# Side-chain swaps in a minibinder against a DUF4296 domain-containing protein

The binder covers a long, mostly helical surface of its target, a DUF4296 domain-containing protein from Fodinibius. Methionine, valine, leucine and isoleucine side chains form a hydrophobic strip along this surface, with polar and charged residues around it. The binder is a 73-residue miniprotein with four helices.

Target sequence: MKWLSLLIFLLLLSTSSCSENPSKPDQLIKEDKYIDLMVELQLVRSYGETNSLDSLTVDSLTDEIFQKYETTDSVFVQSHNYYQQFPEKQLSRIEKAIERLKMDQVSDTTKQDTTTN

Starting binder sequence: DENEIIFNFFAPLIKKLMKEAKELAKSGGGKKSAEIKKILKKAKKLKKASKKFKAAAKEYVSSPSYKRMRKRQ

Computed backbone of the complex, before any changes:
């Protein structure tokens, strides 16, 4: 019965409403800005650990970063929880963060030729 | 716990993937081995990238460029 196969196929199509898009937070930080925040926050952590800074100082530096990027810790955590639900893309974001760290170092060590700051 | 998320970006995701692989191994009885391998490969790549990220940041904060930036602040 060909029409019965069509009905079964149509039923399968209606069950494909399992679009499992994770809920975006209302204030999702844009991906490029989110990557910059990952870099900045990791730098504060490494700086605090290397220099044995107390937690109050690290918190102050962290607040300065969130203010600079016009966001909050709560909005960052919500955005992070969203982005981490995509492991392959999160891997790509980590790789971009690493590249930004390396580019900043290389740029500083080679800029002596042309800059008059 | 929010501080842990802010300063340990990748640990929760790696732990979640390892837990998913463990649960799949318990329920699948071996039929899920290819799916388990994909999950473990993702976790391994994330762990390796997380180590590289932390190492790059540690190197940068010890660099002259970062020390100059901190002194300008």
């Amino acid at each position: 019965m060909k029409w019965l196969s069509l009905l079964i196929f149509l039923l399968l199509l209606s069950t494909s409403s399992c679009s499992e898009n994770p809920s975006k937070p209302d204030q999702l930080i844009k991906e490029d800005k989110y990557i910059d925040l990952m870099v900045e926050l990791q730098l504060v952590r490494s700086y605090g650990e290397t220099n044995s800074l107390d937690s109050l100082t690290v918190d102050s530096l962290t607040d300065e970063i969130f203010q600079k990027y016009e966001t909050t810790d709560s909005v960052f955590v919500q955005s992070h929880n969203y982005y981490q639900q995509f492991p392959e893309k999160q891997l790509s974001r980590i790789e971009k963060a690493i590249e930004r760290l390396k580019m900043d170092q290389v740029s500083d060590t080679t800029k002596q030729d042309t800059t008059t700051n | 716990d929010e501080n842990e998320i802010i300063f340990n970006f990748f640990a929760p995701l790696i732990k979640k993937l390892m837990k998913e692989a463990k649960e799949l191994a318990k329920s699948g009885g071996g039929k899920k081995s290819a799916e388990i391998k994909k999950i473990l490969k993702k976790a391994k790549k994330l762990k390796k990238a997380s180590k590289k990220f932390k190492a790059a940041a540690k190197e940068y904060v010890s660099s002259p460029s970062y020390k100059r930036m901190r002194k300008r602040q």

In the starting design, the binder's F9 and F10 lie against target M38. Helix 3 follows the hydrophobic strip, setting F53 among target M38, V39, Q42, I94, A97, I98 and L101, while helix 4 reaches target L43, Y47 and D108.

All structures and effects on binding described here are computed predictions, not measurements. Each candidate is made from the reference, meaning the best design so far, and is compared with it.

## 1. L17→V

The sequence containing L17→V is predicted to bind the target about as tightly as the starting design. In helix 2, the binder's L17 rests against target P87, which the shorter valine only grazes. A salt bridge between binder R68 and target D108 also disappears. Neither loss appears costly, and the reference stays as it is.

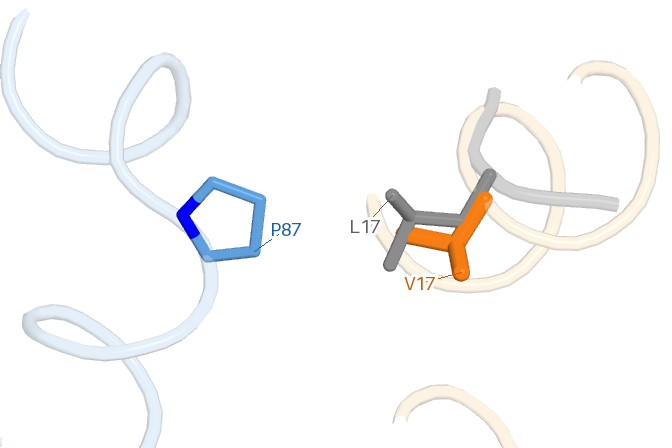
L17→V beside target P87, with the old side chain in gray, the new one in orange and the target in blue. These views use one predicted model apiece and draw its polar contacts as dashes; the text follows the consensus of the predictions, so the two can differ.

## 2. P12→A

The P12→A variant is expected to bind about as tightly as the reference. Proline and alanine at this helix 2 position both make only glancing contact with target Q84. Alanine generally suits a helix better, but no benefit shows here, and binder F9 loses its backbone hydrogen bond to target H80. The swap is not kept.

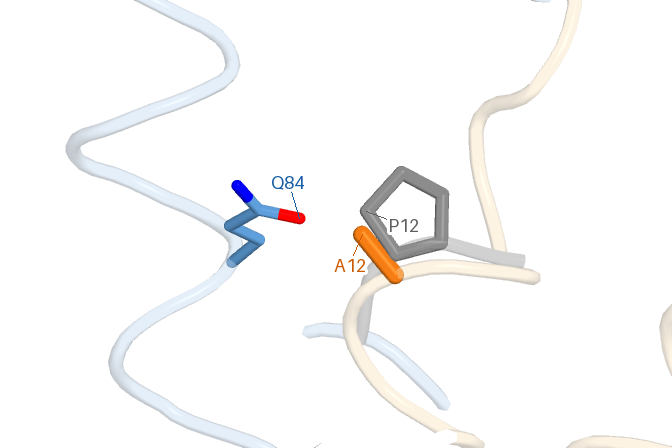
P12→A shown with target Q84.

## 3. M69→R

The predicted effect of M69→R is favorable for binding. The methionine in helix 4 has no lasting contact with the target, whereas arginine forms a salt bridge with target E40. Elsewhere, binder S65 gains a hydrogen bond to target T109, and binder A56 eases away from target L101. The likely source of the gain is that a long, positive side chain lets an unused position reach an acidic residue. This candidate becomes the reference.

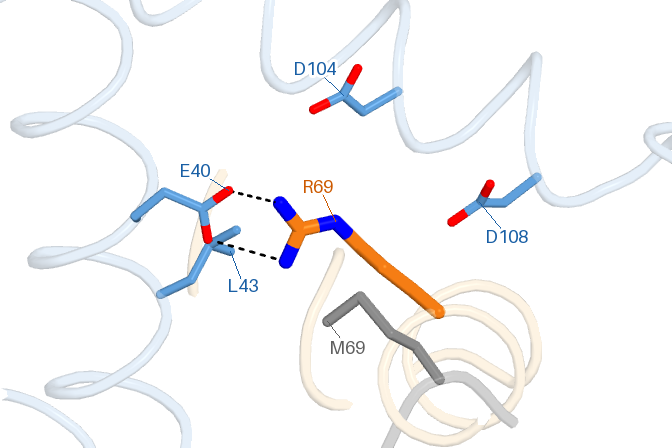
M69→R with target E40, L43, D104 and D108.

## 4. F7→V + F10→L + E59→Q

The sequence containing F7→V + F10→L + E59→Q binds with roughly unchanged tightness in the prediction. In helix 1, V7 still touches target R45 but loses the backbone hydrogen bond to it and the contact with target V58. In helix 2, F10 meets target M38, Q90 and I94, of which leucine retains only I94. Position 59 in helix 3 skims target Q105 either way.

Binder A49 also loses target I94, and the bond from binder S65 to target T109 goes. The contacts do not explain why this thinner interface fares no worse. None of the swaps is carried forward.

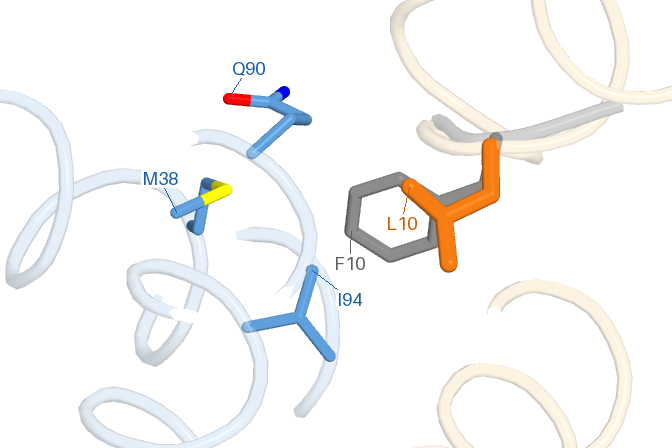
F10→L with target M38, Q90 and I94.

## 5. F7→K

The F7→K variant is modelled as binding about as tightly as the reference. Lysine gives up the ring's packing against target R45 and V58 but preserves the backbone hydrogen bond to R45. Binder F9 and L17 lose their packing against target H80 and P87, respectively. Together with the previous candidate, this suggests that position 7 does not need an aromatic ring. The reference keeps F7.

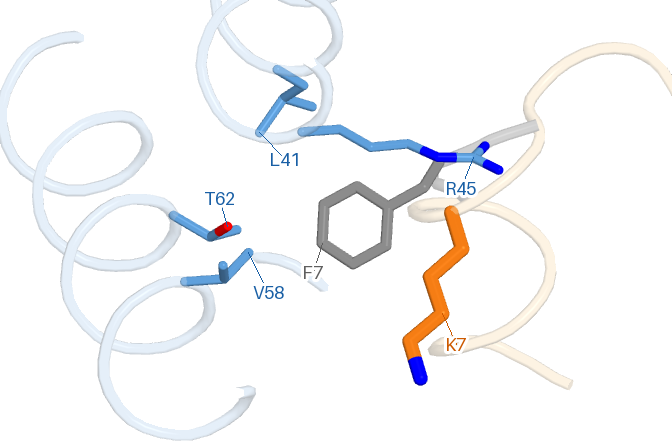
F7→K with target L41, R45, V58 and T62.

## 6. Y66→L

The computed effect of Y66→L is unfavorable for binding. The tyrosine in helix 4 lies against target L43 and Y47, while leucine finds no stable partner. The bond from binder S65 to target T109 and the salt bridge from binder R69 to target E40 are lost too. Tyrosine may therefore both cover this patch and hold its own helix in position. The swap is dropped.

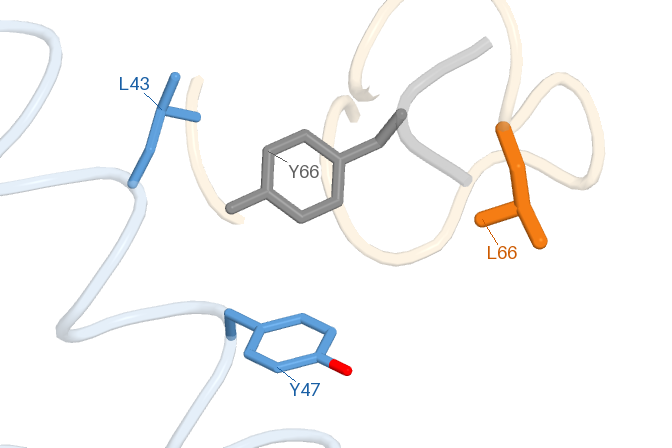
Y66→L beside target L43 and Y47.

## 7. K52→F

The sequence containing K52→F is predicted to bind with much the same tightness. The lysine in helix 3 leans on target I98, presumably through its aliphatic stem, and phenylalanine only brushes that residue. A more hydrophobic side chain does not necessarily make a closer contact. K52 stays.

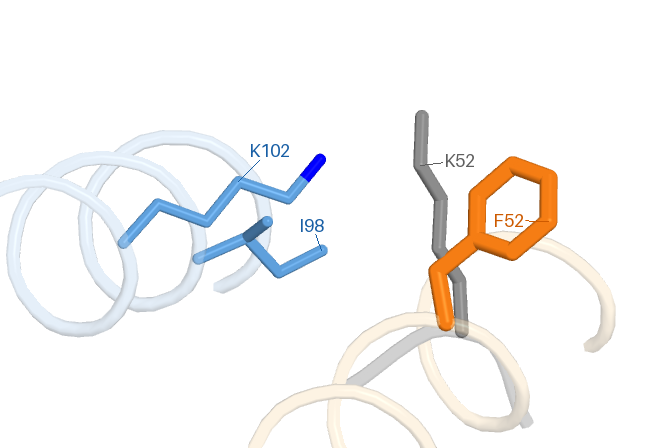
K52→F with target I98 and K102.

## 8. K45→E

The K45→E variant is expected to bind about as tightly as the reference. Both side chains contact target L91 from helix 3. Since reversing the charge makes little difference, this contact probably relies on the methylene groups that lysine and glutamate share. The reference is unchanged.

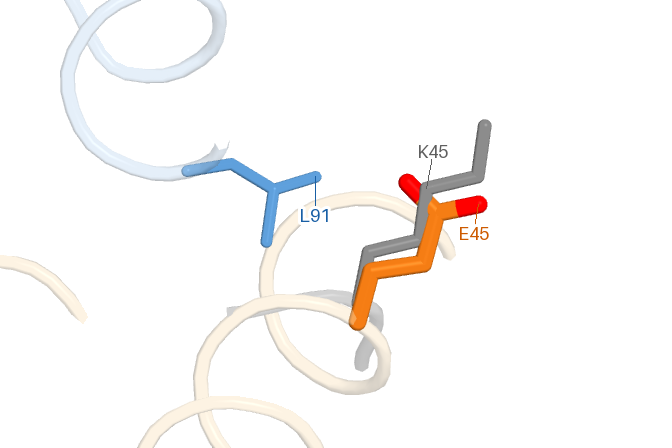
K45→E beside target L91.

## 9. K16→R

For K16→R, the modelled effect on binding is favorable. The lysine in helix 2 only grazes target Q85, but arginine donates a hydrogen bond to the backbone of target Q84. Binder F9 also gains a backbone hydrogen bond to Q84, although it loses contact with target M38, and binder S65 loses its bond to target T109.

Arginine's reach and its guanidinium group suit a backbone carbonyl, and firmer anchoring around Q84 plausibly outweighs the losses. This candidate, carrying R16 and R69, becomes the reference.

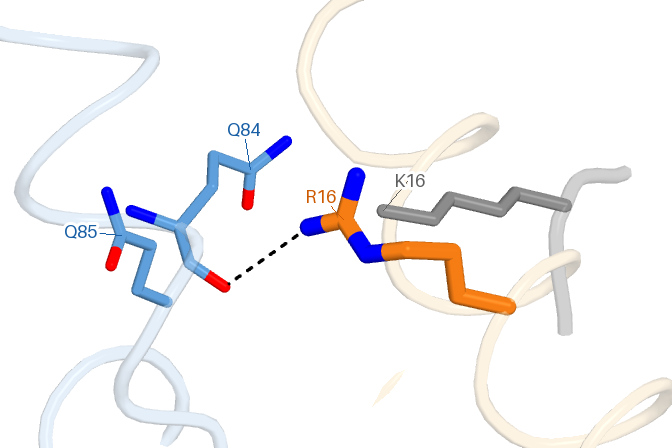
K16→R with target Q84 and Q85.

## 10. Y66→F

The sequence containing Y66→F is predicted to bind the target more loosely. Only the hydroxyl group is removed, and the ring stays against target Y47 while losing target L43. Leucine at this position also loses L43, so the whole tyrosine may be needed to sit against both residues. No hydrogen bond from the hydroxyl to the target is apparent, leaving its exact role uncertain. Y66 is retained.

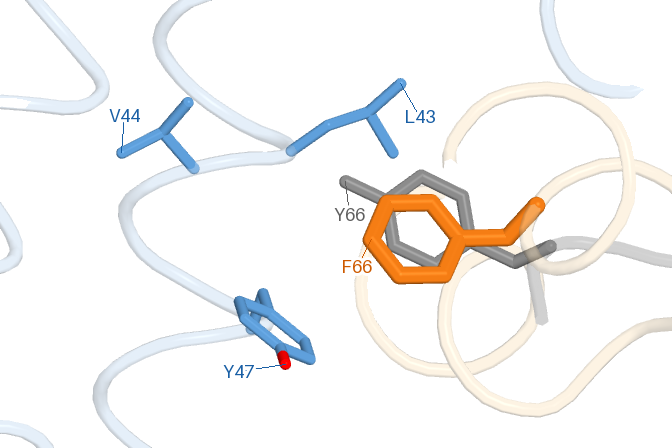
Y66→F with target L43, V44 and Y47.

## 11. L17→V + S50→E + K54→E

The L17→V + S50→E + K54→E variant is computed to bind far less tightly than the reference. Valine again loosens the contact with target P87. In helix 3, E50 loses serine's faint contact with target I94, while E54 trades lysine's light contacts with target Q42, S46 and E49 for a salt bridge with target R45.

Helix 1 gains contacts with target L41, R45 and D59, but binder F10, R16 and A49 lose their hold on target Q90, Q84 and I94, respectively. Because L17→V alone is neutral in an earlier reference, suspicion falls on the glutamates, perhaps on a charge placed near hydrophobic I94. Neither is tested alone, and all three swaps are discarded.

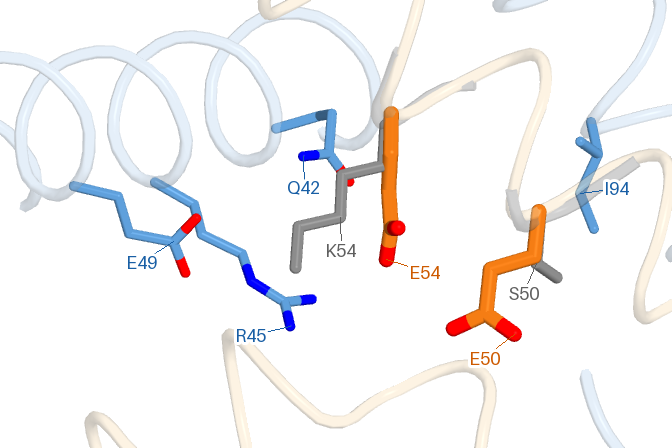
K54→E + S50→E with target Q42, R45, E49 and I94.

## 12. L46→M

The predicted effect of L46→M is unfavorable for binding. Leucine in helix 3 contacts target L91, and methionine extends to target Q90 and I94 as well. Binder Y60 and S65 gain hydrogen bonds to target D108 and T109, while binder L17 loses target P87. These mostly added contacts do not account for the result, though the branched, less flexible leucine may simply fit better. L46 stays.

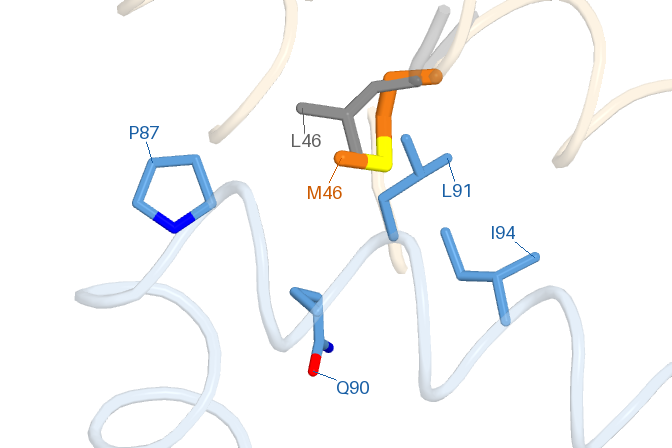
L46→M with target P87, Q90, L91 and I94.

## 13. F9→Y + A49→F + Q73→R

The sequence containing F9→Y + A49→F + Q73→R is expected to bind more loosely. In the loop after helix 1, Y9 keeps its contact with target H80 and the backbone hydrogen bonds to H80 and Q84. It leaves target L41, R45 and F76 to lie against M38 and hydrogen-bond to that residue's backbone. In helix 3, F49 spreads beyond alanine's contact with target I94 to L91 and E95. At the previously free C-terminus, R73 makes a backbone hydrogen bond to target K68.

Helix 1 gains some packing, but binder E2 approaches the like-charged target D73. That repulsion, a buried hydroxyl or crowding at position 49 could each be responsible, and they cannot be separated here. The candidate is set aside.

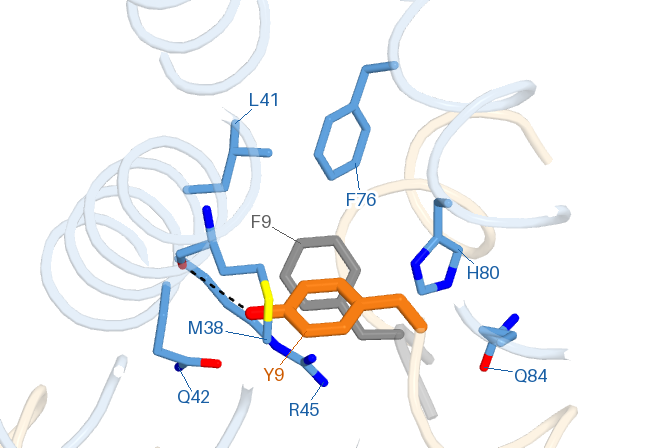
F9→Y with target M38, L41, Q42, R45, F76, H80 and Q84.

## 14. V61→L + S65→L + R72→I

The V61→L + S65→L + R72→I variant is predicted to bind less tightly than the reference. In helix 3, leucine meets the same target residues as V61, namely L43, S46 and Y47. In helix 4, L65 settles against target Q105, which serine only skims, and I72 loses arginine's salt bridge with target D108.

Binder F9 regains target M38, but binder Y66 slips off target Y47. The missing salt bridge and the disturbed tyrosine are both plausible causes, although no single swap can be blamed. None is kept.

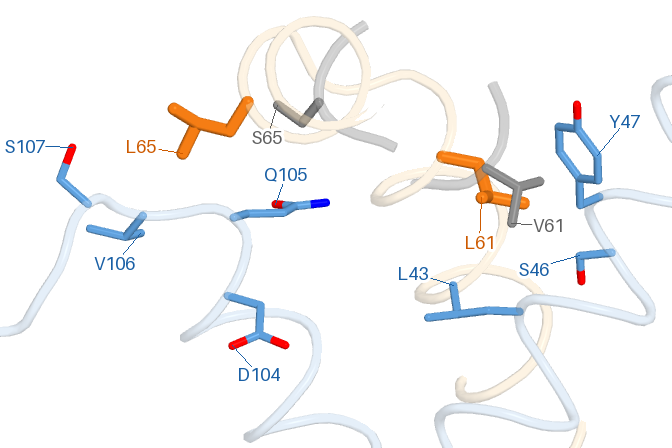
V61→L + S65→L with target residues including L43, S46, Y47 and Q105.

## 15. R70→F

The modelled effect of R70→F is unfavorable for binding. The arginine in helix 4 makes only slight contact with target Y47 and L61, whereas phenylalanine sits against both. Binder Y60 also gains a hydrogen bond to target D108. The contacts look improved and do not explain the outcome. The reference keeps R70.

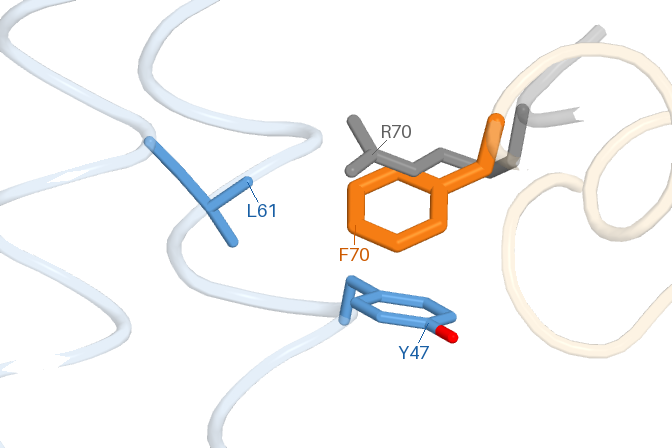
R70→F beside target Y47 and L61.

## 16. Q73→D

The sequence containing Q73→D has about the same predicted affinity as the reference. Neither side chain engages the target consistently from the binder's C-terminus, which fits the neutral result. The hydrogen bond from binder S65 to target T109 returns without evident benefit. The swap is not adopted.

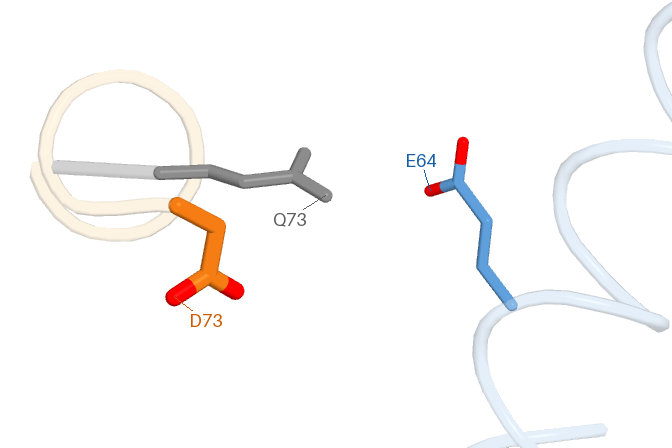
Q73→D shown with target E64.

## 17. I6→M + F9→M + A56→V

The I6→M + F9→M + A56→V variant is predicted to bind more tightly than the reference. In helix 1, M6 just reaches target R45, where isoleucine has no lasting contact. In the loop, M9 exchanges target L41, R45 and F76 for M38, while keeping the H80 contact and the backbone hydrogen bonds to H80 and Q84. In helix 3, V56 turns alanine's marginal contact with target L101 into close packing against L101 and K102.

Binder Y60 also gains a hydrogen bond to target D108, and binder R69 no longer sits near the like-charged target K68. Valine may fill a gap and the flexible M9 may adapt well to its site, but the gain belongs to the three swaps together. This candidate becomes the reference.

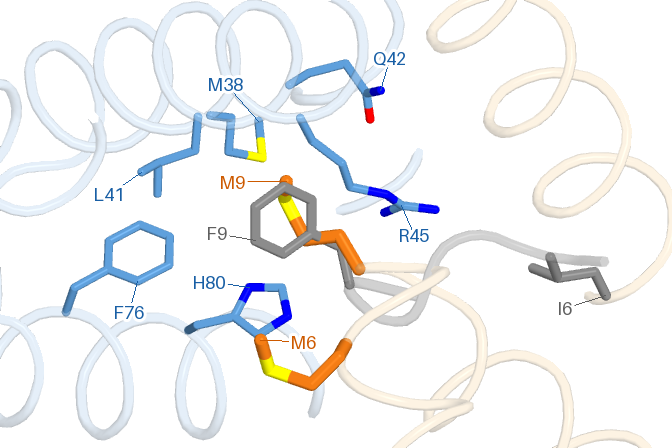
F9→M + I6→M with target M38, L41, Q42, R45, F76 and H80.

## 18. Y66→L

On the updated reference, the computed effect of Y66→L is again unfavorable for binding. Leucine loses target L43 and Y47 and only brushes D108. Binder R68 loses its hydrogen bond to the backbone of target D108, and the salt bridges from binder R69 to target E40 and from binder R72 to D108 break. As in candidate 6, the losses spread along helix 4, supporting the idea that tyrosine positions it. Y66 stays.

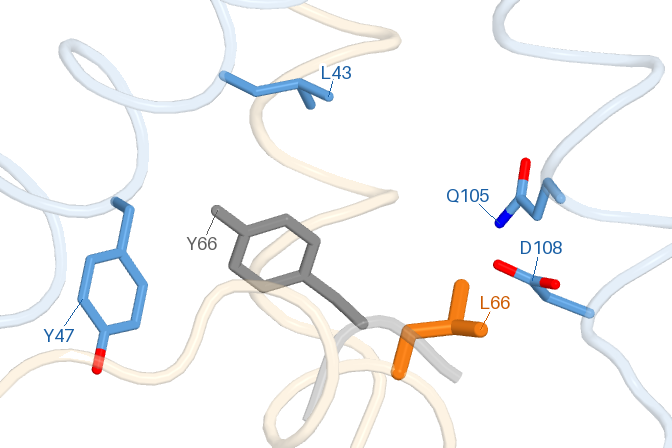
Y66→L with target L43, Y47, Q105 and D108.

## The resulting design

The best design overall is candidate 17, which carries I6→M + F9→M + K16→R + A56→V + M69→R. It is predicted to bind far better than the starting design, and its interface is modelled with confidence.

Final binder sequence: DENEIMFNMFAPLIKRLMKEAKELAKSGGGKKSAEIKKILKKAKKLKKASKKFKAVAKEYVSSPSYKRRRKRQ

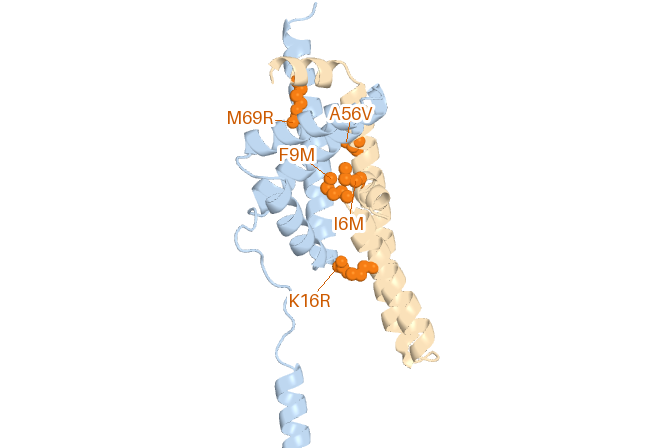
The whole final complex, with the target in pale blue, the binder in pale orange and the side chains that differ from the start as orange spheres.

## What this target wants from a binder

The predictions favor a hydrophobic center carried by helix 3. Binder F53 sits among target M38, V39, Q42, A97, I98 and L101, while binder Y60 and V61 cover target L43 and its neighbors. F53 and Y60 are never swapped, so their importance is inferred from contacts alone. Leucine is preferred to methionine at binder position 46. M9 near target M38 and H80, and V56 against target L101, are favored as part of a set with M6.

Toward the edges, the predictions favor arginine where it finds a polar partner: binder R16 at the backbone of target Q84, and binder R69 at target E40 and, in the final design, D104. Binder R68 and R72 engage target D108. The clearest requirement is tyrosine at binder position 66, against target L43 and Y47. Binder positions 7, 12, 17, 45, 52 and 73 tolerate the single swaps tried.

The predictions argue against leucine or phenylalanine at binder position 66 and phenylalanine at 70. They also disfavor the combinations containing Y9 with F49, L65 with I72 and, most strongly, E50 with E54. Added contacts alone are a poor guide on this surface, since several candidates gain them and are still predicted to bind more loosely.